Scientist: Let's start from the antibody Fv, heavy chain H and light chain L, aimed at a tail protein from a viral metagenome. How does it sit?
Target sequence: MAALDLVAEYVPFLRQLKDSGVKRVEFSGAGATLTEIAAAGASGTRIIITGGRMSANGADVVDIVSGASTVKDTLYFAGADTVSLPAGLEMTLDEAMSFDKTGAAVVIRGWVDYVTITDGQPLGIIGLAGRM
Starting design, VH then VL: VH: EVQLQQSGPELVQPGASVKISCKTSGYTFINYYTHWVKQSHGKSLEWIGGIYPEDGDTSYKQSFKDKATLTVDKSSSTAYMELNSLTSEDSAVYYCATNNLDYWGQGTLVTVSA VL: DILLTQSPAILSVSPGERVSFSCRASQSVRYALHWFQQRINGSPRLLIEYISTLQSGIPSRFSGSGSGTDFTLTINSVESEDIADYYCQQGRIFPLTFGSGTKLEIK

The two are predicted to dock like this:
Amino acid sequence: MAALDLVAEYVPFLRQLKDSGVKRVEFSGAGATLTEIAAAGASGTRIIITGGRMSANGADVVDIVSGASTVKDTLYFAGADTVSLPAGLEMTLDEAMSFDKTGAAVVIRGWVDYVTITDGQPLGIIGLAGRM
Amino acid sequence: EVQLQQSGPELVQPGASVKISCKTSGYTFINYYTHWVKQSHGKSLEWIGGIYPEDGDTSYKQSFKDKATLTVDKSSSTAYMELNSLTSEDSAVYYCATNNLDYWGQGTLVTVSA
Amino acid sequence: DILLTQSPAILSVSPGERVSFSCRASQSVRYALHWFQQRINGSPRLLIEYISTLQSGIPSRFSGSGSGTDFTLTINSVESEDIADYYCQQGRIFPLTFGSGTKLEIK
Repeated sequence: MAALDLVAEYVPFLRQLKDSGVKRVEFSGAGATLTEIAAAGASGTRIIITGGRMSANGADVVDIVSGASTVKDTLYFAGADTVSLPAGLEMTLDEAMSFDKTGAAVVIRGWVDYVTITDGQPLGIIGLAGRM
Repeated sequence: EVQLQQSGPELVQPGASVKISCKTSGYTFINYYTHWVKQSHGKSLEWIGGIYPEDGDTSYKQSFKDKATLTVDKSSSTAYMELNSLTSEDSAVYYCATNNLDYWGQGTLVTVSA
Repeated sequence: DILLTQSPAILSVSPGERVSFSCRASQSVRYALHWFQQRINGSPRLLIEYISTLQSGIPSRFSGSGSGTDFTLTINSVESEDIADYYCQQGRIFPLTFGSGTKLEIK
């Protein structure tokens, strides 16, 4: 109990990060449809991409979509290729994350690493210690 | 080199069935759709359907759902299309093509005798 | 199904002339509009992918443009080897569909 008094200001923040944890979702899709990758978390939370990879088997344009229609980023494939997903990209509060690819016959594959975080909590506090 | 080699011409009677093969090489067959396209003499191209060999998932144009059956043999990297209950309207050249339609077979002429 | 309407059905031009092929989609295909050439007794050949991306080995006299539902294939200076049928094709939604084609003739 005494150790918790020394870090009382940080413990709620650390518990919140620990509870949300980094999740990985693998995906494989064909057809020209909006594909949900991660459902919305608990009320009052948002999804943040922390990493991942997408391969396309041909040229295409893929939108990263929050909820039903809000485009957060667009990935362009000039041909068959593999790209890194945009770490730090945030979905809108209380919304799922989806991908919307343009070509019906183009197959996308990969994984997304993400966290679900309570809105208003600063993730940047953990990163400040590493900068000079 | 990507190659799609189709089976030879077919001359058949009305009501018969035909199975056209499309042997592929030069790419990872299982990871790409194989498409089938019909072209009647002097007419435009008509997509019949596509098959994704990894899981056997198929998509068909509605007008071909009761006419064509798409299958694959993963071990030989070969796609097949079976056309059933043939009529003179089915007389055409039939093509197989790769995922993005960038490589095509040479075509298979099917003639349904009157 | 997305209908692709090509016009005209036949283009007849002299060598060296500029020619344009029109393709209109019944609804938006975003970027998934492609152009094919088919010479007599040949298989279709992909010329242009995603509106304007020229395929490897295709002469630079070919170009594509457009957006939304209206698209154009252009040959800047027609050569005799360009005698062929030209098709647009949409890849946005299954079923994949082709236009009716435009036949290019050289006078």

Colleague: Residues are counted straight along each chain. On the heavy side, H:Asn31 uses its backbone to hydrogen-bond target Asn57, and H:Tyr32 packs on that same residue. H:Asn99 hydrogen-bonds target Asn57 and the backbone of target Ala105. H:Tyr52 and H:Glu54 both reach target Arg109. On the light side, L:Arg30 and L:Arg92 form salt bridges with target Asp63 and Asp100, L:Tyr50 covers target Ala59 and Asp60, and L:Phe94 rests on target Ala104 and Ala105. Keep in mind that structures and outcomes here are computed, not measured: each effect comes from comparing the interface scores a structure prediction model gives. Whether any design truly binds is unknown.

Scientist: The first design carries the edit H:Y33N. H:Tyr33, in CDR-H1, packs on target Ala30, Ala105 and Val107. Is it worth synthesizing if my goal is tighter binding?

Colleague: No, it is predicted to bind worse than the template, so H:Tyr33 stays. The model can't place H:Asn33 with confidence. Probably the short amide fails to replace the broad contact the aromatic ring makes with those small, greasy residues.

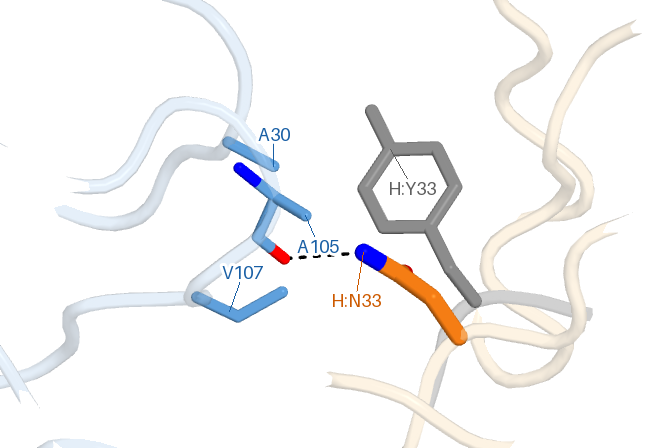
Close-up of H:Y33N with target Ala30, Ala105 and Val107; the old side chain is gray, the new one orange and the target's residues blue. Each close-up shows one of several predicted models, with close polar atoms joined by dashes; the discussion ignores those that don't recur across predictions.

Scientist: Same position, different edit: H:Y33E. The tyrosine's packing on target Ala30, Ala105 and Val107 is again what's at stake. How would this change engagement with the target?

Colleague: It is predicted to weaken engagement, and the template is unchanged. H:Glu33 has no reliable position either. A likely reason is that a negative charge is poorly suited to a mostly nonpolar patch.

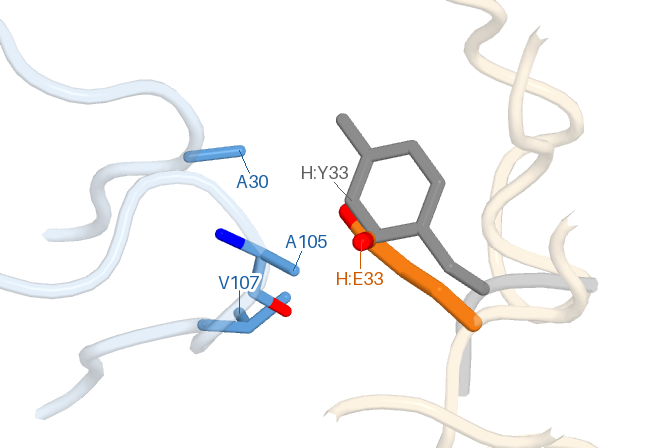
Close-up of H:Y33E with target Ala30, Ala105 and Val107.

Scientist: Now H:N99I, in CDR-H3. H:Asn99 hydrogen-bonds target Asn57 and the backbone of target Ala105. Quick sanity check: gain, loss or wash?

Colleague: A wash, by prediction; the template stays as it is. H:Ile99 can't make those side-chain hydrogen bonds and shows no lasting contact with the target. The contacts alone would suggest a loss, so they don't explain why the outcome is level.

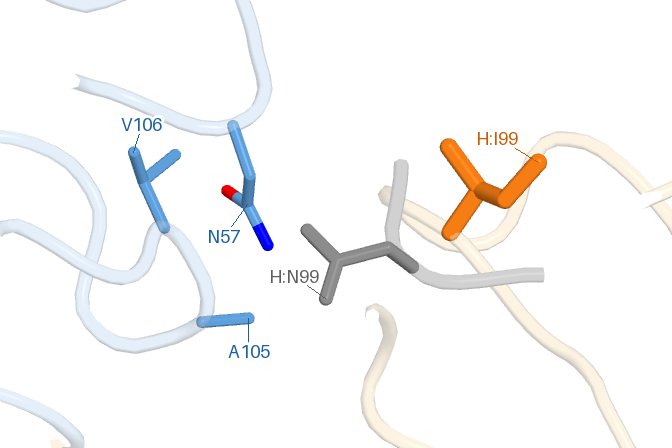
Close-up of H:N99I with target Asn57, Ala105 and Val106.

Scientist: Back to position 33 with H:Y33Q, again replacing the tyrosine that packs on target Ala30, Ala105 and Val107. Which describes this design better: a stronger binder than the template, or a weaker one?

Colleague: A stronger binder, by prediction, so H:Gln33 joins the template. It hydrogen-bonds the backbone of target Ala105 and packs on that residue. Elsewhere, H:Asn99 gains a hydrogen bond to the backbone of target Asn57, and L:Tyr31 now packs on target Thr102. Glutamine may succeed because it is longer than asparagine and, unlike glutamate, uncharged.

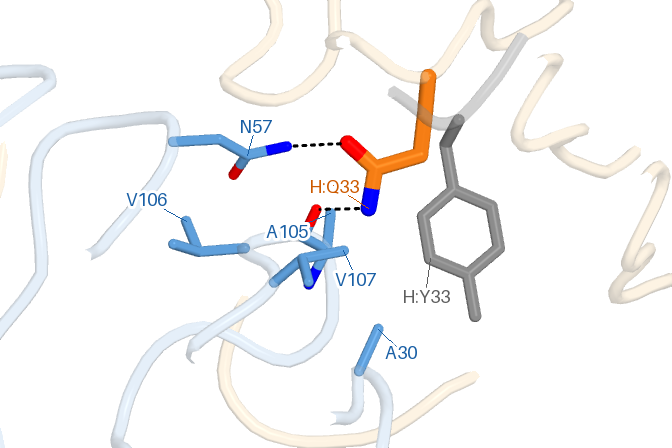
Close-up of H:Y33Q with target Ala30, Asn57, Ala105, Val106 and Val107.

Scientist: With H:Gln33 in place, the next design pairs H:Y32M with L:F94G. H:Tyr32 packs on target Asn57; L:Phe94, in CDR-L3, packs on target Gly31, Ala104 and Ala105. Worth making for tighter binding?

Colleague: No, it is predicted to bind far worse, and neither edit is kept. Neither new residue is placed with confidence. Both edits remove an aromatic ring that packs on the target, which probably matters, but the pair can't tell us which loss costs more.

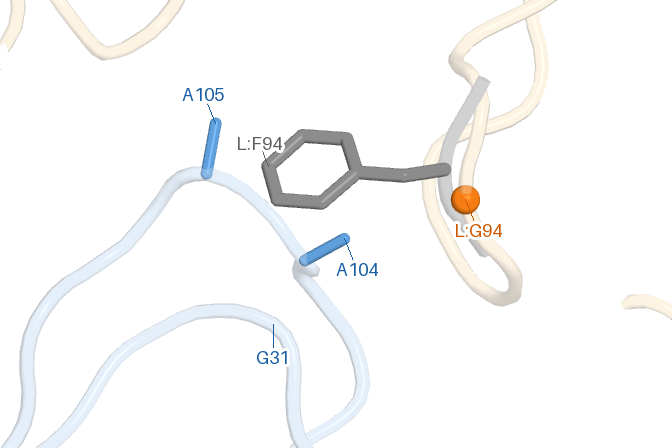
Close-up of L:F94G, with the variant laid onto the earlier design's pose and target Gly31, Ala104 and Ala105 drawn.

Scientist: Next is L:R92M, also in CDR-L3. L:Arg92 forms a salt bridge with target Asp100, hydrogen-bonds the backbone of target Lys101 and packs on target Thr33. How would the edit change engagement?

Colleague: It is predicted to weaken it severely, so L:Arg92 stays. The model finds no dependable position for L:Met92. Methionine is uncharged and can't pair with target Asp100, which is the likeliest reason.

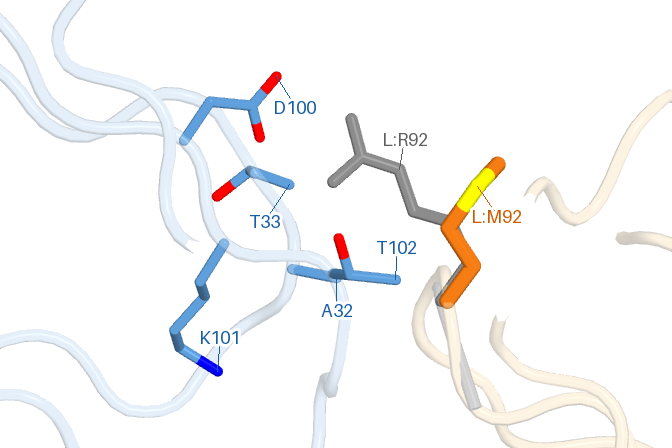
Close-up of L:R92M with target Ala32, Thr33, Asp100, Lys101 and Thr102.

Scientist: What if the charge is kept, with L:R92K? The same arginine contacts with target Thr33, Asp100 and Lys101 are in play. Gain, loss or wash?

Colleague: A loss, and a large one, by prediction; the template holds. L:Lys92 isn't confidently placed, despite its positive charge. So charge alone seems not to be enough here. Arginine's larger head group can make more hydrogen bonds, which may be what lets it serve target Asp100 and Lys101 together.

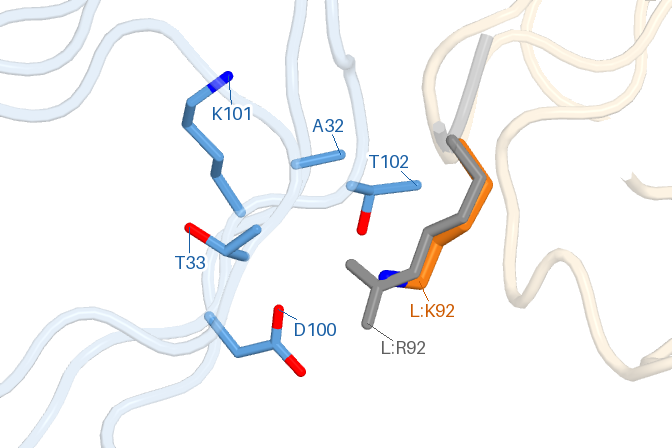
Close-up of L:R92K with target Ala32, Thr33, Asp100, Lys101 and Thr102.

Scientist: Over to CDR-L1 and L:Y31F. L:Tyr31 packs on target Val61 and Thr102. Is this design a stronger binder than the template, or a weaker one?

Colleague: A weaker one, by prediction, so the tyrosine remains. L:Phe31 still packs on target Val61 but no longer on Thr102, and L:Phe94 loses its packing on target Gly31. The only group removed is the hydroxyl, so that polar tip probably helps at this spot.

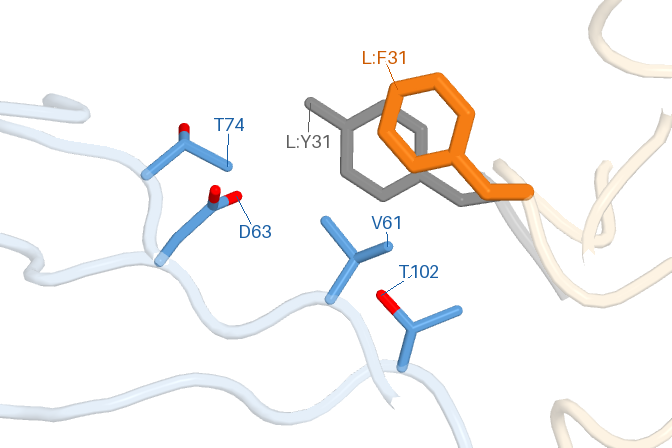
Close-up of L:Y31F with target Val61, Asp63, Thr74 and Thr102.

Scientist: The next design changes two neighbors, L:Y31R and L:A32E. L:Tyr31 packs on target Val61 and Thr102, while L:Ala32 only grazes Thr102. Worth synthesizing?

Colleague: Probably not; it is predicted to bind worse, and the template keeps both residues. Neither replacement has a trustworthy position. Losing the tyrosine ring could account for this, but so could the bulk and charge of glutamate, and the pair doesn't separate them.

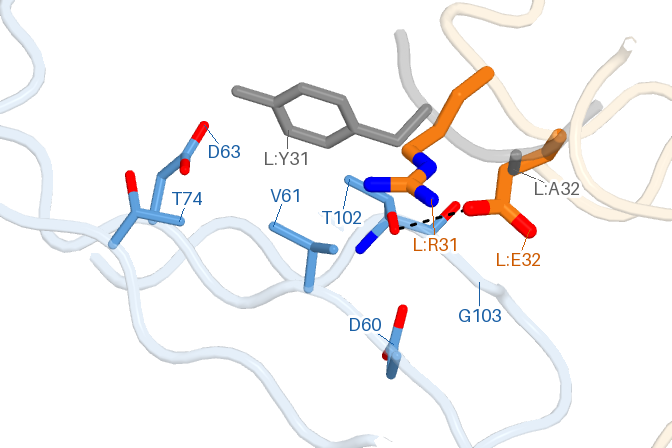
Close-up of L:Y31R and L:A32E with target Asp60, Val61, Asp63, Thr74, Thr102 and Gly103.

Scientist: Then L:V29I, slightly further back in CDR-L1. L:Val29 makes only marginal contact with target Thr102. How does the edit change engagement?

Colleague: It is predicted to leave it about the same, so the valine stays. L:Ile29 has no lasting contact with the target. That fits a swap between two similar greasy side chains at the rim of the interface.

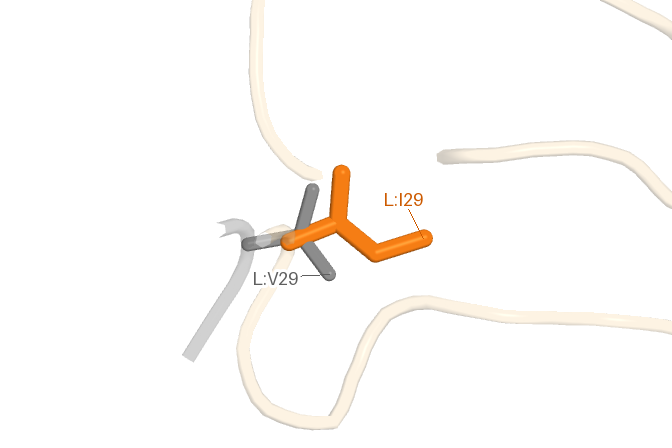
Close-up of L:V29I, where no target residue is close enough to be drawn.

Scientist: Now a pair in CDR-L3: L:G91I with L:R92Q. L:Gly91 shares a backbone-to-backbone hydrogen bond with target Ala104, and L:Arg92 holds target Asp100, Lys101 and Thr33 as before. Gain, loss or wash?

Colleague: A loss, predicted to be large, and neither edit is adopted. Both new residues lack a confident position. Glutamine has no charge to offer target Asp100, and that probably contributes; how much the isoleucine adds can't be told from this design.

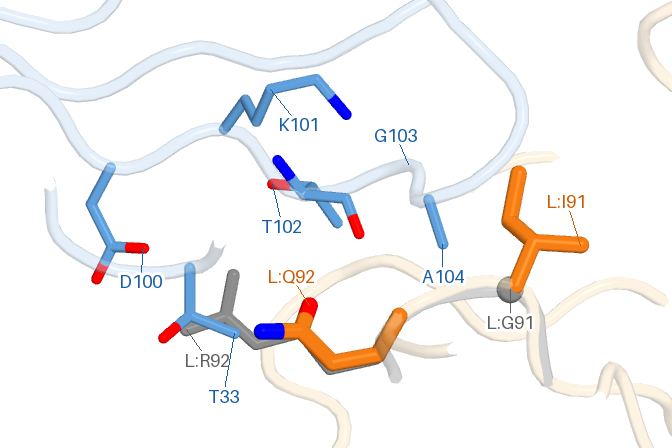
Close-up of L:R92Q and L:G91I with target Thr33, Asp100, Lys101, Thr102, Gly103 and Ala104.

Scientist: Another pair, this time across the chains: H:Y52P and L:R30K. H:Tyr52, in CDR-H2, packs on target Val107. L:Arg30 forms salt bridges with target Asp63 and Asp100. Stronger than the template, or weaker?

Colleague: Stronger, by prediction, so both edits enter the template alongside H:Gln33. H:Pro52 has no lasting target contact. L:Lys30 keeps both salt bridges and also packs on target Asp100. H:Asn100 now packs on target Gly58, while H:Glu54 loses its salt bridge with target Arg109 and H:Asn99 its hydrogen bond to the backbone of target Asn57. Lysine's positive charge suits the two aspartates, but this design alone can't say which edit helps.

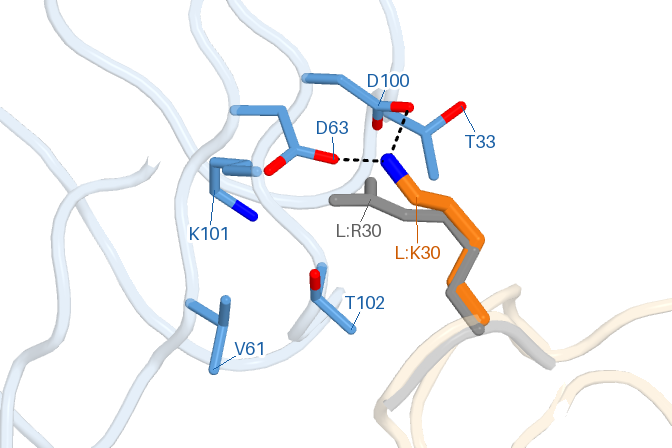
Close-up of L:R30K with target Thr33, Val61, Asp63, Asp100, Lys101 and Thr102.

Scientist: Then H:P52Y could help separate them, since it restores the tyrosine while keeping L:Lys30. H:Pro52 has no lasting contact to lose. Is it worth making for tighter binding?

Colleague: Probably not; predicted binding is about the same, and H:Pro52 stays. H:Tyr52 packs on target Val107 again, H:Glu54 regains its salt bridge with target Arg109, and H:Asn99 and H:Gln33 each gain a hydrogen bond to target Asn57. None of that improves the prediction. By inference, L:Lys30 carries most of the previous gain, since the advantage survives without the proline.

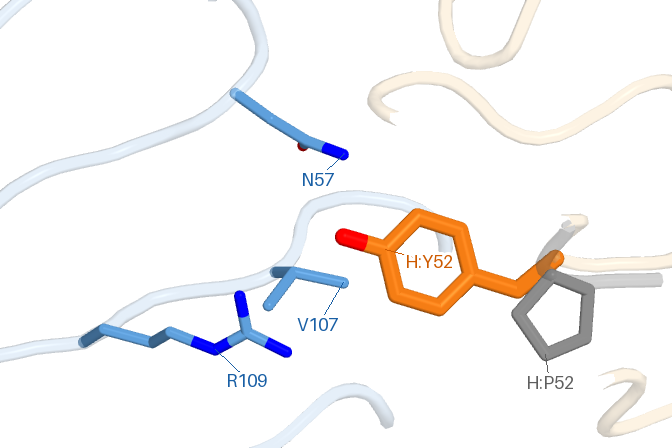
Close-up of H:P52Y with target Asn57, Val107 and Arg109.

Scientist: On to CDR-L2 with L:Y50M. L:Tyr50 hydrogen-bonds target Asp60 and the backbone of target Ala59, and packs on Ala59, Asp60, Val61 and Thr102. How would the edit change engagement?

Colleague: It is predicted to weaken it, so the tyrosine stays. L:Met50 still packs on target Asp60 and Thr102, and L:Ala32 now packs on Thr102 too, but both hydrogen bonds are gone. Methionine has no hydroxyl to replace them, which is the likely cost.

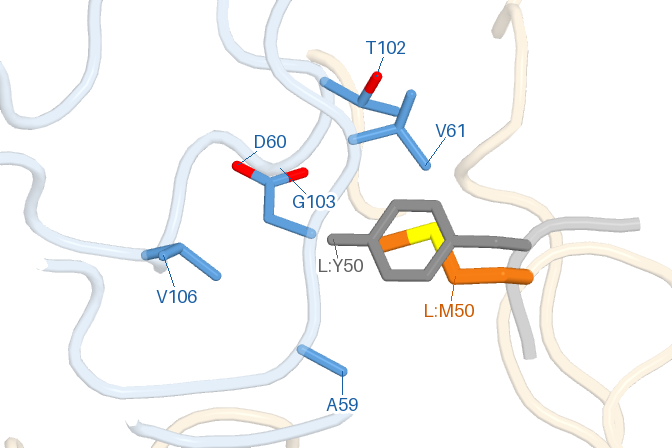
Close-up of L:Y50M with target Ala59, Asp60, Val61, Thr102, Gly103 and Val106.

Scientist: Next, H:D102G together with L:G91D. H:Asp102 has no lasting contact with the target; L:Gly91 has its backbone hydrogen bond with target Ala104. Gain, loss or wash?

Colleague: A loss, again predicted to be large, and the template is unchanged. Neither new residue is confidently placed. A side chain at position 91 may crowd a tight spot where glycine fits, though the heavy-chain edit can't be ruled out as a contributor.

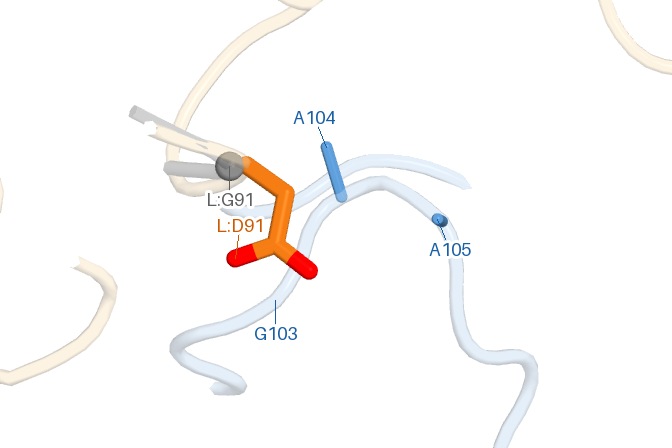
Close-up of L:G91D with target Gly103, Ala104 and Ala105.

Scientist: And L:A32G, in CDR-L1? L:Ala32 just brushes target Thr102. Would this design be a stronger binder than the template, or a weaker one?

Colleague: A stronger one, by prediction, so L:Gly32 enters the template. It still only brushes target Thr102, so the contacts don't explain the gain. Less bulk beside L:Tyr31 might help, but that is a guess.

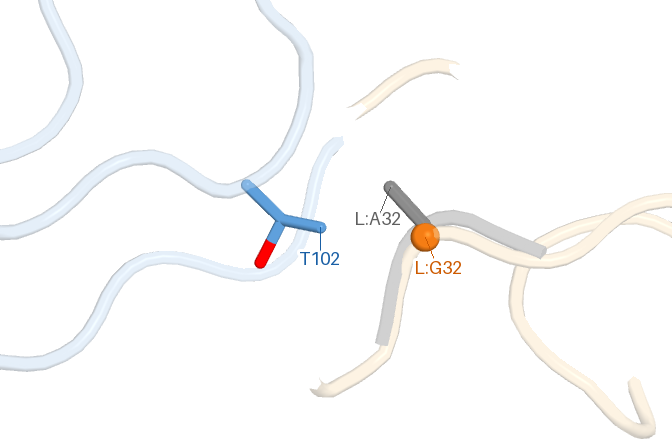
Close-up of L:A32G with target Thr102.

Scientist: So where does the template end up?

Colleague: This is the overall best, carrying H:Y33Q, H:Y52P, L:R30K and L:A32G. It is predicted to bind far better than the starting design, with moderate confidence in its interface.
Final design, VH then VL: VH: EVQLQQSGPELVQPGASVKISCKTSGYTFINYQTHWVKQSHGKSLEWIGGIPPEDGDTSYKQSFKDKATLTVDKSSSTAYMELNSLTSEDSAVYYCATNNLDYWGQGTLVTVSA VL: DILLTQSPAILSVSPGERVSFSCRASQSVKYGLHWFQQRINGSPRLLIEYISTLQSGIPSRFSGSGSGTDFTLTINSVESEDIADYYCQQGRIFPLTFGSGTKLEIK

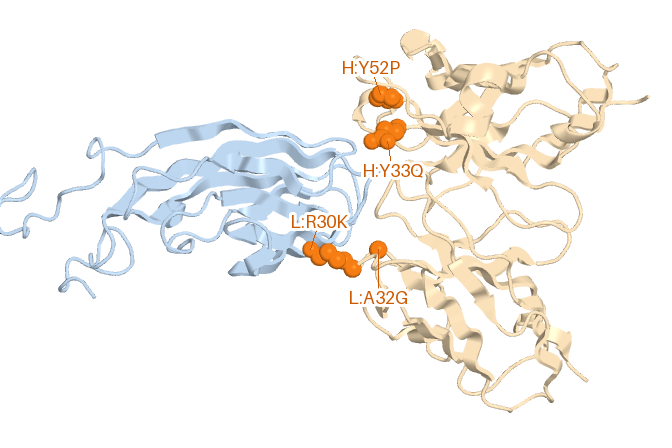
The whole final complex, with the target pale blue, the binder pale orange and the side chains that differ from the start shown as orange spheres.

Scientist: What does this target want from a binder, then?

Colleague: The predictions favor a light chain that answers the target's acidic residues precisely. Position L:92 wants arginine: methionine and even lysine cost a great deal, and glutamine fared no better in its pair. At L:30, a lysine reaching target Asp63 and Asp100 looks like the better choice. L:31 and L:50 both want tyrosine, ring and hydroxyl together. Keep L:91 as glycine, since both designs that put a side chain there fell far behind, though each carried a second edit. Keep L:32 small.

On the heavy chain, H:33 favors an uncharged polar side chain long enough to reach the backbone of target Ala105; asparagine and glutamate both fall short. Aromatic rings at H:32 and L:94 look worth keeping, but they were only removed together, so their separate value is open. H:52 tolerates proline or tyrosine, and H:99 tolerated isoleucine in the starting design, so extra contacts there don't guarantee a gain. Above all, avoid trading away L:Arg92, and avoid judging an edit by its contact list alone.